Changes to a nanobody directed at FRMD4A

The target is human FERM domain-containing protein 4A (FRMD4A), represented by this sequence: RRCQVHLLDDRKLELLVQPKLLAKELLDLVASHFNLKEKEYFGIAFTDETGHLNWLQLDRRVLEHDFPKKSGPVVLYFCVRFYIESISYLKDNATIELFFLNAKSCIYKELIDVDSEVVFELASYILQEAKGDFSSNEVVRSDLKKLPALPTQALKEHPSLAYCEDRVIEHYKKLNGQTRGQAIVNYMSIVESLPTYGVHYYAVKDKQGIPWWLGLSYKGIFQYDYHDKVKPRKIFQWRQLENLYFREKKFSVEVHDPRRASVTRRTFGHSGIAVHTWYACPALIKSIWAMAISQHQFYLDRK

The starting nanobody is: DVQLVESGGGLVQPGGSLRLSCAASGRTFSSYVVGWFRQAPGKEREFIGAISGSGGSTYYAVSEKGRFTISRDNSKNTLYLQMNSLRPEDTAVYYCAKSEYDIIYKIGGRTYYMDVWGQGTLVTVSS

This is the structural model for those sequences.
């Protein structure tokens, strides 16, 4: 079957995938393209027929996944699956550069919540990384037209493109003398501090039908008000969790709460157990389940 | 809506074996995680083990591993607990219970949440 893997550097890898090819073997092939050794942070994703992002399971055959029933090649995306608190934990420059490319893509696609002035500062590091030191306003304005540095929402919040460009130039002038590597580190330091960075968000509902965001990361499971992806309403760190539960349209977490006075109801044999449940369509619940298990396994591997 | 009835309890000598059964009412027994618990006189109820809705995953309390085996027969809508090498300290009322979920992933839990409980069956191990 023909597959098209979208890479983080805007290139596409065209492949004829055999029926027995494992997803791990495909990941290895893509990783060799980048001379990438630290493969554990990356995965291969696709969009299912319901519009939700899913990840290839490394121990399964590529063609056993539920791809959209469309003519043409299967469209796949190579991207960061497992985030860490800082790129300083990464050992290889190839890995750091892929994390940088992934972060730039997330900012440009507006997948990360970020204030406009921070966007302008981030754009200055993109210029420093790609073009070196500031030379003139006219060169910067030209370069900004060619680089995916300014997401549409940041531009819409201001009276003109020229205003936004001027803000970028003010930040860029301060970077004179920074190496390419220093610009990448400074860019990533800012992005890593953003509250929505590194979180996989899922739109869910509670039993009453009230919408929430459920966030999954190596830090745990987070519940957010639907209008606030930044500050979680509830935090379930992995060390606080007892079990995860799954059935069709629902996903639940079980926490031990020693301050509960009684368990005389339906939880005989357990003291202080609390269960929190969220609902979504079966395809999305499956995605949440798979991500939760993989994030918990990643958490365990780093302890 | 779903009712659980344990059977197969009784008197058994130390070193003996006993097989408990749990019959469930309902056509979708195979879609639930089910488990066994016990309560000895004067003690809190303790977890023995559980099995996934499909039967593909089994979970045992650390202290009971190797002596007890949980199985299910979805065609008969029945859960089983095979107990071998029984000891006097195994004397207890044994309960089956069901969850409303069909898949569990263990993080740190020593037991599992259950929403429906049977009435229990007494097992006495004495010479």
């Amino acid at each position: 079957r023909r597959c098209q893997v979208h890479l983080l550097d805007d290139r596409k890898l065209e492949l004829l995938v055999q029926p027995k090819l494992l997803a791990k073997e495909l990941l290895d092939l893509v990783a060799s393209h980048f001379n990438l050794k630290e493969k554990e942070y990356f995965g291969i994703a696709f969009t299912d027929e319901t519009g939700h992002l899913n990840w290839l399971q490394l121990d399964r055959r590529v063609l056993e996944h539920d791809f959209p029933k469309k003519s043409g090649p299967v469209v796949l995306y190579f991207c960061v699956r497992f985030y860490i608190e800082s790129i300083s934990y990464l050992k290889d420059n190839a890995t750091i550069e892929l994390f940088f490319l992934n972060a730039k893509s997330c900012i440009y696609k507006e997948l990360i919540d970020v204030d406009s002035e921070v966007v302008f500062e981030l754009a200055s590091y993109i210029l420093q990384e790609a073009k070196g030191d500031f030379s003139s306003n006219e060169v910067v304005r030209s370069d900004l037209k060619k680089l995916p540095a300014l997401p549409t929402q940041a531009l819409k919040e201001h009276p003109s493109l020229a205003y936004c460009e001027d803000r970028v130039i003010e930040h860029y002038k301060k970077l004179n003398g920074q190496t390419r590597g220093q610009a990448i580190v400074n860019y990533m330091s800012i992005v890593e501090s953003l509250p929505t960075y590194g979180v996989h968000y899922y739109a869910v509902k509670d039993k009453q039908g009230i919408p929430w965001w459920l966030g999954l990361s190596y830090k745990g499971i987070f519940q957010y008000d639907y209008h606030d992806k930044v500050k979680p309403r509830k935090i379930f760190q992995w060390r606080q969790l007892e079990n995860l539960y799954f059935r069709e349209k629902k996903f639940s977490v079980e926490v031990h709460d020693p301050r509960r006075a009684s368990v005389t109801r339906r939880t005989f044999g357990h003291s202080g157990i609390a269960v929190h449940t969220w609902y979504a369509c079966p395809a999305l619940i499956k995605s949440i389940w798979a991500m939760a298990i993989s994030q918990h396994q990643f958490y365990l591997d780093r302890k | 809506d779903v009712q659980l009835v344990e059977s197969g309890g009784g008197l058994v000598q130390p070193g003996g074996s006993l097989r408990l059964s749990c019959a469930a009412s309902g056509r979708t027994f195979s879609s639930y995680v089910v488990g066994w618990f016990r309560q000895a006189p004067g003690k809190e109820r303790e977890f023995i083990g559980a099995i996934s809705g499909s039967g593909g995953s089994t979970y045992y309390a650390v202290s009971e591993k190797g002596r007890f085996t949980i199985s299910r027969d979805n065609s008969k809508n029945t859960l089983y607990l095979q107990m071998n090498s029984l000891r006097p300290e195994d004397t207890a009322v044994y309960y089956c219970a069901k969850s409303e979920y069909d898949i569990i992933y263990k993080i740190g839990g020593r037991t599992y949440y259950m929403d429906v409980w049977g009435q229990g069956t007494l097992v006495t191990v004495s010479s």

Residues are numbered sequentially along each chain, without an antibody numbering scheme. All structures and binding effects here are computed rather than measured, and may be mistaken.

The site centres on a target strand running from Glu242 to Arg247. The nanobody's CDR3 loop lies along it, pairing backbone to backbone: binder Asp102 and Ile103 with target Phe246, binder Tyr105 with target Leu244, and binder Ile107 through Gly109 with target Glu242. Beside the strand, the target's helical residues Trp238, Trp289, Ile293 and His296 form a largely hydrophobic surface that receives binder Ile103, Tyr105 and Ile107. At one end, the target's basic Arg247 and Lys250 meet CDR1 and the beginning of CDR3. Each candidate is built on the working design, the best one so far.

1. Against the starting design, the Tyr32Glu + Asp102Ser + Ile107Ser + Asp115Gln variant is predicted to lose heavily on affinity. Binder Ile107 normally rests against target Trp238, Leu241, Leu244 and His296, while binder Tyr32 and Asp102 lean on target Arg247. The binder's Asp115 has no lasting contact. A small, polar serine seems a poor substitute on that hydrophobic patch, but the candidate has no reliable pose and the changes cannot be separated.

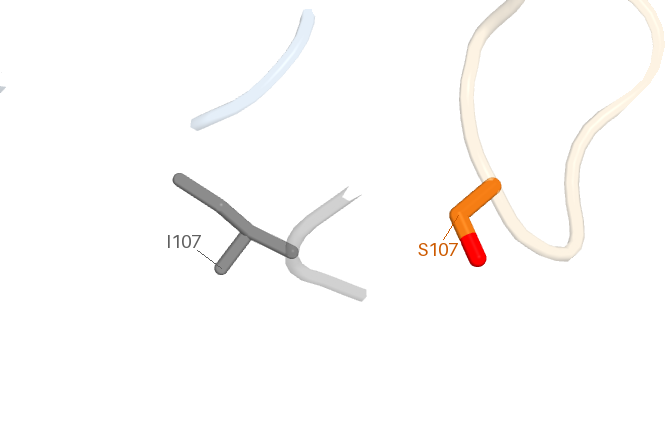
Ile107Ser with the earlier binder overlaid on the new pose, the old side chain gray and the new one orange; target residues, blue in these close-ups, are too distant to appear here. Dashes in these pictures mark polar contacts in a single prediction; a bond that most other predictions lack is treated as absent in the text.

2. Carrying Arg27Phe + Gly109Asp, the binder is expected to attach less firmly. In the working design, Arg27 has no stable partner and Gly109 hydrogen-bonds through its backbone to target Glu242. The new complex cannot be placed with confidence, so the contacts leave the loss unexplained.

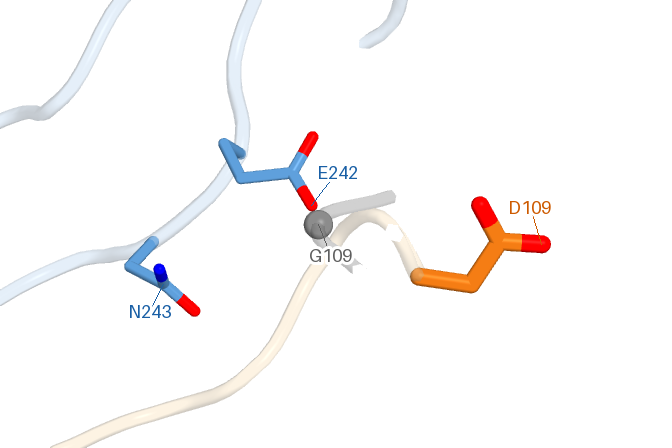
Gly109Asp beside target Glu242 and Asn243.

3. Following Arg27Phe + Val33Thr + Ser52Tyr, predicted binding to the target is reduced. None of the original residues, which sit in CDR1 and CDR2, touches the target consistently, and the candidate's pose is uncertain. An indirect effect on loop shape is possible, but no contact accounts for the result.

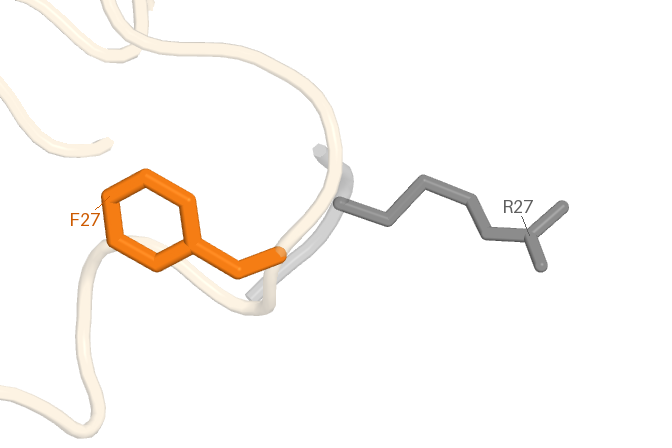
Arg27Phe with the earlier binder overlaid on the new pose and no target residue near enough to draw.

4. With Tyr32Trp + Tyr101Ile + Ile104Tyr + Tyr112Phe, the modelled complex shows severely impaired binding. All four original residues contact the target. Binder Tyr101 lies against target Tyr245, Phe246 and Lys250 and hydrogen-bonds to Ser252, and isoleucine offers neither its ring nor its hydroxyl. The larger residues at binder positions 32 and 104 might also crowd target Arg247 and Tyr245. Without a trustworthy pose, both explanations remain conjecture.

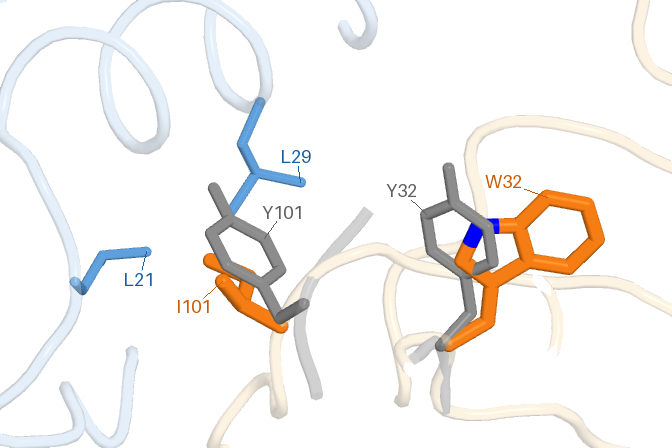
Tyr101Ile and Tyr32Trp with target Leu21 and Leu29, the earlier binder overlaid on the new pose.

5. Against the working design, still the starting sequence, the Arg27Phe + Val33Ala + Ser57Glu + Ile103Tyr variant wins on predicted affinity. Only position 103 is in steady contact. Like the isoleucine, Tyr103 pairs with the backbone of target Phe246 and packs against Phe246 and Trp289. A ring plausibly suits these aromatic neighbours, although the other changes may contribute. Binder Glu100 stops packing against target Lys250, as does binder Ile104 against target Asn243. All four changes are carried forward.

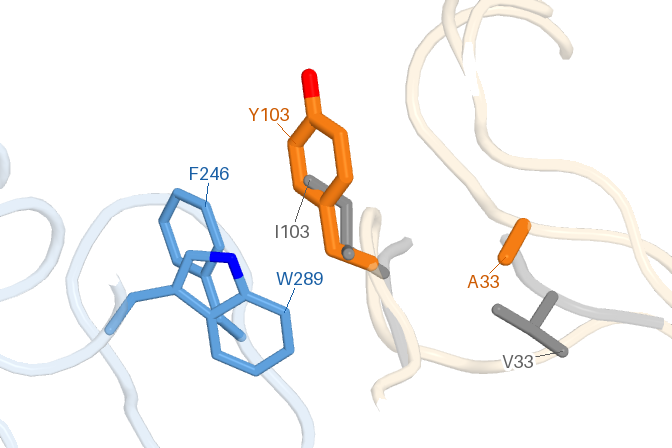
Ile103Tyr and Val33Ala, shown with target Phe246 and Trp289.

6. Carrying Tyr105Trp + Lys106Gln + Gly108Asn, the binder is predicted to hold on far less firmly. Binder Tyr105 fits among target Leu244, Trp289, Ile293 and His296, with hydrogen bonds to His296 and Gln297. Tryptophan is bulkier and lacks the hydroxyl, which makes it a reasonable suspect. However, binder Lys106, which grazes the target, and Gly108, which pairs with target Glu242, change too, and no dependable pose emerges to distinguish their effects.

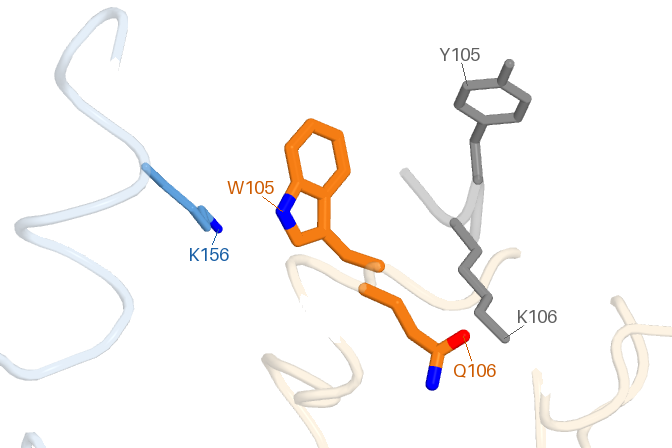
Tyr105Trp and Lys106Gln with target Lys156, the earlier binder overlaid on the new pose.

7. Following Ala33Ile + Glu57Ser, computed binding is enhanced. Neither position has a steady target contact before or after, and binder Tyr101 gives up some packing against target Arg247, so the interface does not explain the gain. Isoleucine may support the binding loops from within, or restoring serine in CDR2 may remove an unhelpful charge. Both changes enter the working design.

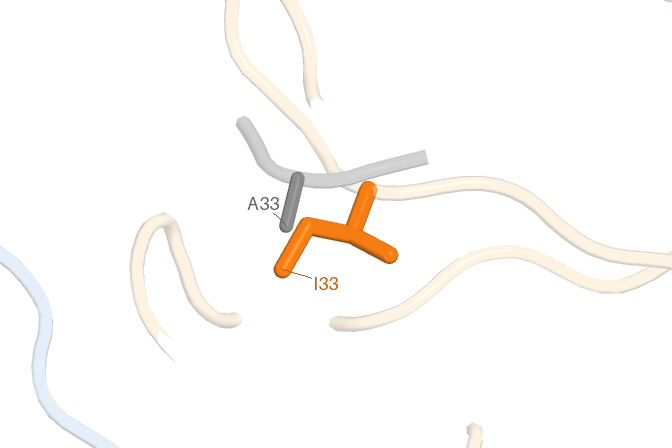
Ala33Ile, with no target residue close enough to show.

8. After Tyr103Ile + Thr111Phe + Tyr112Leu, the complex is predicted to show impaired binding. Ile103 retains the tyrosine's partners. Phe111 keeps the backbone hydrogen bond to target Asn243 and adds packing against Glu242 and Ile273, while binder position 112 shifts from target Asn243 to Tyr245. The added contacts do not translate into a gain. Losing the ring at 103 may outweigh them, though that change is not tested alone.

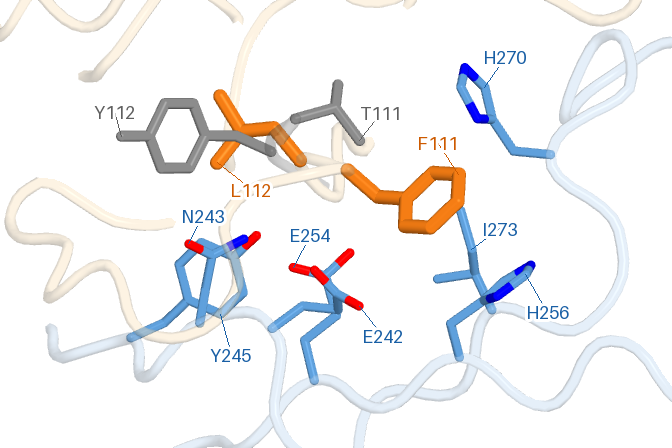
Thr111Phe and Tyr112Leu among target residues including Glu242, Asn243, Tyr245 and Ile273.

9. Against the working design, the Asp102Glu + Tyr105Asn + Ile107Val variant loses by a wide margin on predicted affinity. Binder Asp102 forms a salt bridge with target Arg247, and glutamate keeps the charge but alters its reach. The other changes shrink both side chains that cover target Leu244 and His296. Poorer filling of that surface is a likely cost, but the new pose is too uncertain to confirm it.

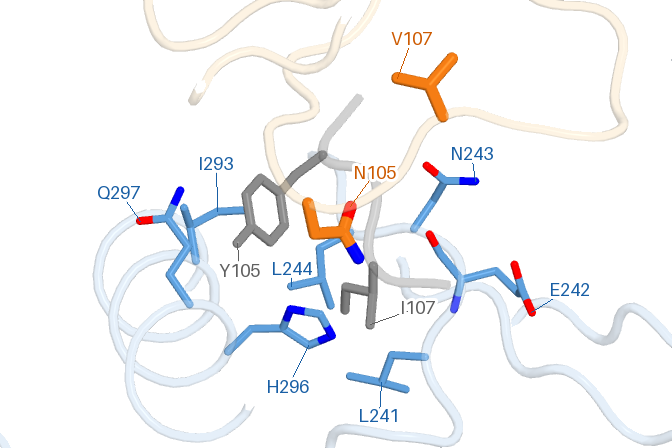
Tyr105Asn and Ile107Val with target residues including Leu241, Leu244, Ile293, His296 and Gln297.

10. Carrying Tyr103Ile + Ile104Leu + Tyr112Leu, the binder is expected to attach slightly less firmly. Ile103 again keeps the same partners. Leu104 touches target Asn243 as well as Tyr245, whereas Leu112 only brushes the Asn243 on which the tyrosine rests. Hydrogen bonds disappear between binder Tyr105 and target Gln297, and from binder Gly108 and Gly109 to the target backbone. This second setback involving Ile103 is consistent with a preference for tyrosine there.

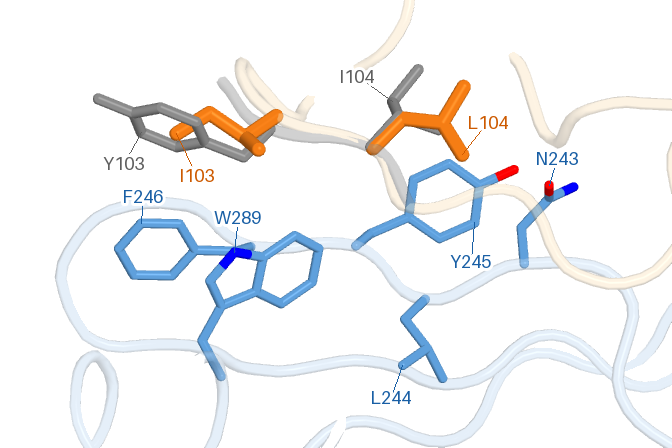
Tyr103Ile and Ile104Leu beside target Asn243 through Phe246 and Trp289.

11. Following Ser31Asp + Lys106Leu + Gly109Asp + Tyr112Leu, predicted binding is slightly enhanced. In CDR1, Asp31 keeps the serine's backbone hydrogen bond to target Arg247 and adds a salt bridge, a plausible but unproven source of the gain. Leu106 and Leu112 only skim the surface. The CDR3 turn also adjusts: Asp109 retains a hydrogen bond to target Glu242 but loses the backbone pairing, Gly108 releases target Leu241, and the backbones of binder Arg110 and Thr111 now bond to Glu242. All four changes are kept. Both changes from candidate 2 are thus tolerated in this new context.

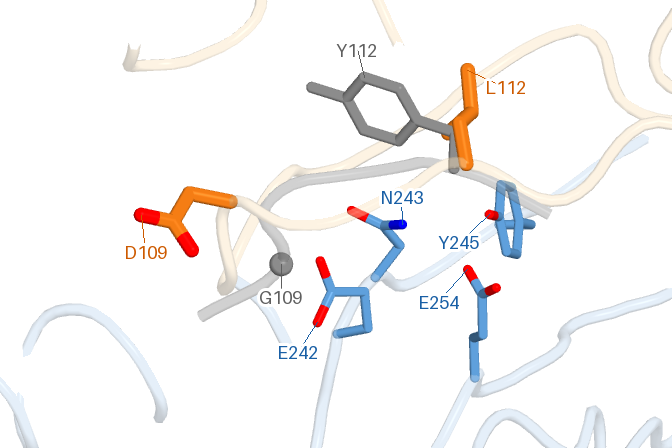
Tyr112Leu and Gly109Asp with target Glu242, Asn243, Tyr245 and Glu254.

12. With Ser54Tyr + Asp109Ser + Val116Arg, the modelled complex shows essentially unchanged binding. Binder positions 54 and 116 remain without steady contacts. Ser109 bonds to target Glu242 through its backbone just as aspartate does, suggesting that this side chain matters little. A new hydrogen bond from binder Arg110 to target His256 brings no net benefit, and the working design stands.

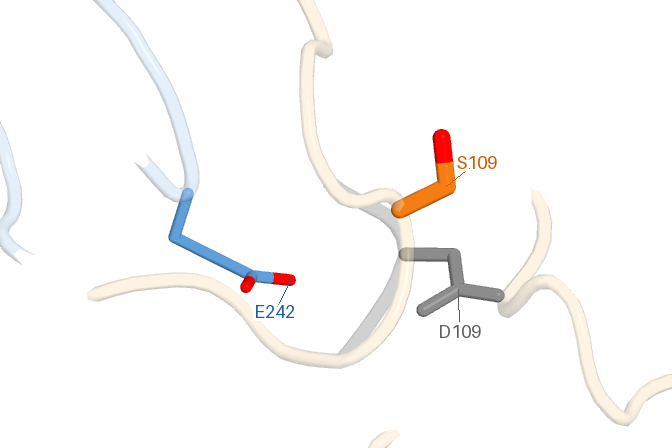
Asp109Ser next to target Glu242.

13. Against the working design, the Arg110Tyr variant is predicted to lose a great deal of affinity. Here the effect belongs to a single change. Yet the arginine's only steady contact is a backbone hydrogen bond to target Glu242, which tyrosine could in principle also make, and the candidate has no convincing pose. Perhaps the positive charge helps near the acidic Glu242, or the arginine maintains the shape of the turn.

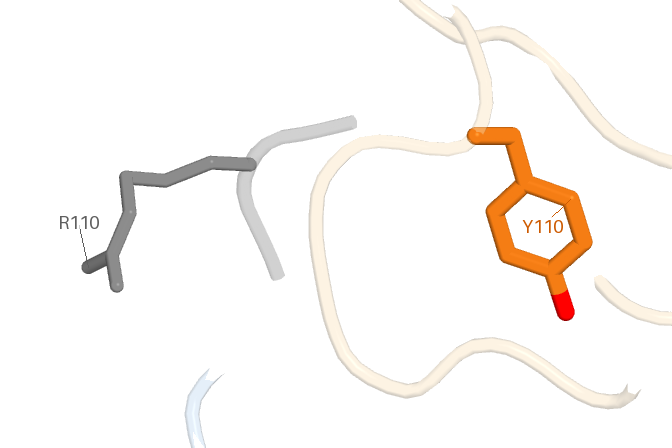
Arg110Tyr with the earlier binder overlaid on the new pose and no target residue within drawing distance.

14. Carrying Gly108Glu + Asp109Ser, the binder is expected to attach about as firmly as before. Glu108 preserves the backbone pairing with target Glu242, packs against it and adds a backbone bond to Asn243, but it also brings two negative charges together. Ser109 loses steady contact. Binder Ile107 trades its packing against target Trp238 and Leu244 for packing against Glu242, and binder Phe37 reaches target Phe268. Gains and losses may cancel, and neither change is kept.

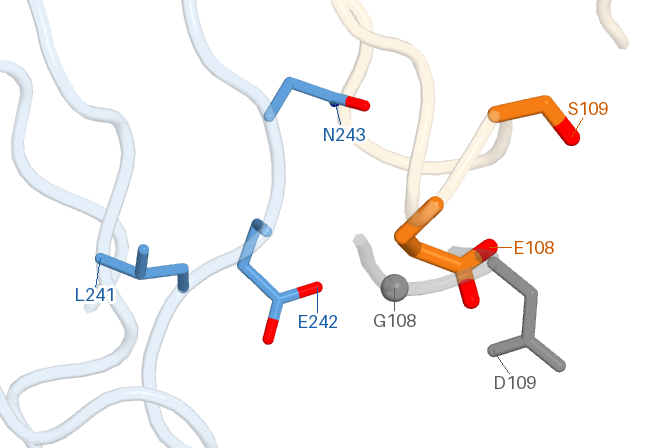
Gly108Glu and Asp109Ser with target Leu241, Glu242 and Asn243.

The best design overall is candidate 11, which differs from the start by Arg27Phe + Ser31Asp + Val33Ile + Ile103Tyr + Lys106Leu + Gly109Asp + Tyr112Leu. It is predicted to bind far better than the starting nanobody, with moderate confidence in the modelled interface.

Its sequence is: DVQLVESGGGLVQPGGSLRLSCAASGFTFSDYIVGWFRQAPGKEREFIGAISGSGGSTYYAVSEKGRFTISRDNSKNTLYLQMNSLRPEDTAVYYCAKSEYDYIYLIGDRTLYMDVWGQGTLVTVSS

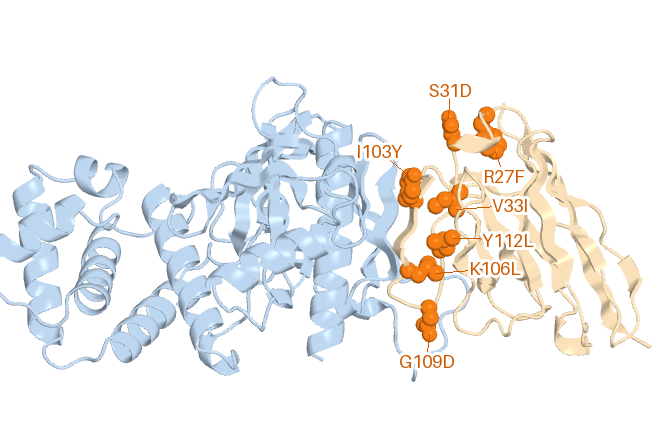
The whole final complex, with the target pale blue, the binder pale orange and the side chains that differ from the start as orange spheres.

For this target, the predictions favor a CDR3 whose backbone pairs with the target strand from Glu242 to Phe246 while its side chains cover the adjoining hydrophobic surface. On the binder, that means tyrosine at 105 for both packing and hydrogen bonding, isoleucine at 107, and probably tyrosine over isoleucine at 103. Binder Tyr101, Ile104 and Tyr113 complete the packing around target Tyr245. The favored charges are acidic residues at binder positions 31, 100 and 102, facing target Arg247 and Lys250.

The clearest thing to avoid is replacing binder Arg110 with tyrosine. The predictions also discourage resizing Tyr105, shrinking Ile107 or removing the ring of Tyr101, although that evidence comes from grouped changes. Binder positions 108 and 109, which engage the target mainly through their backbones, appear to allow more freedom.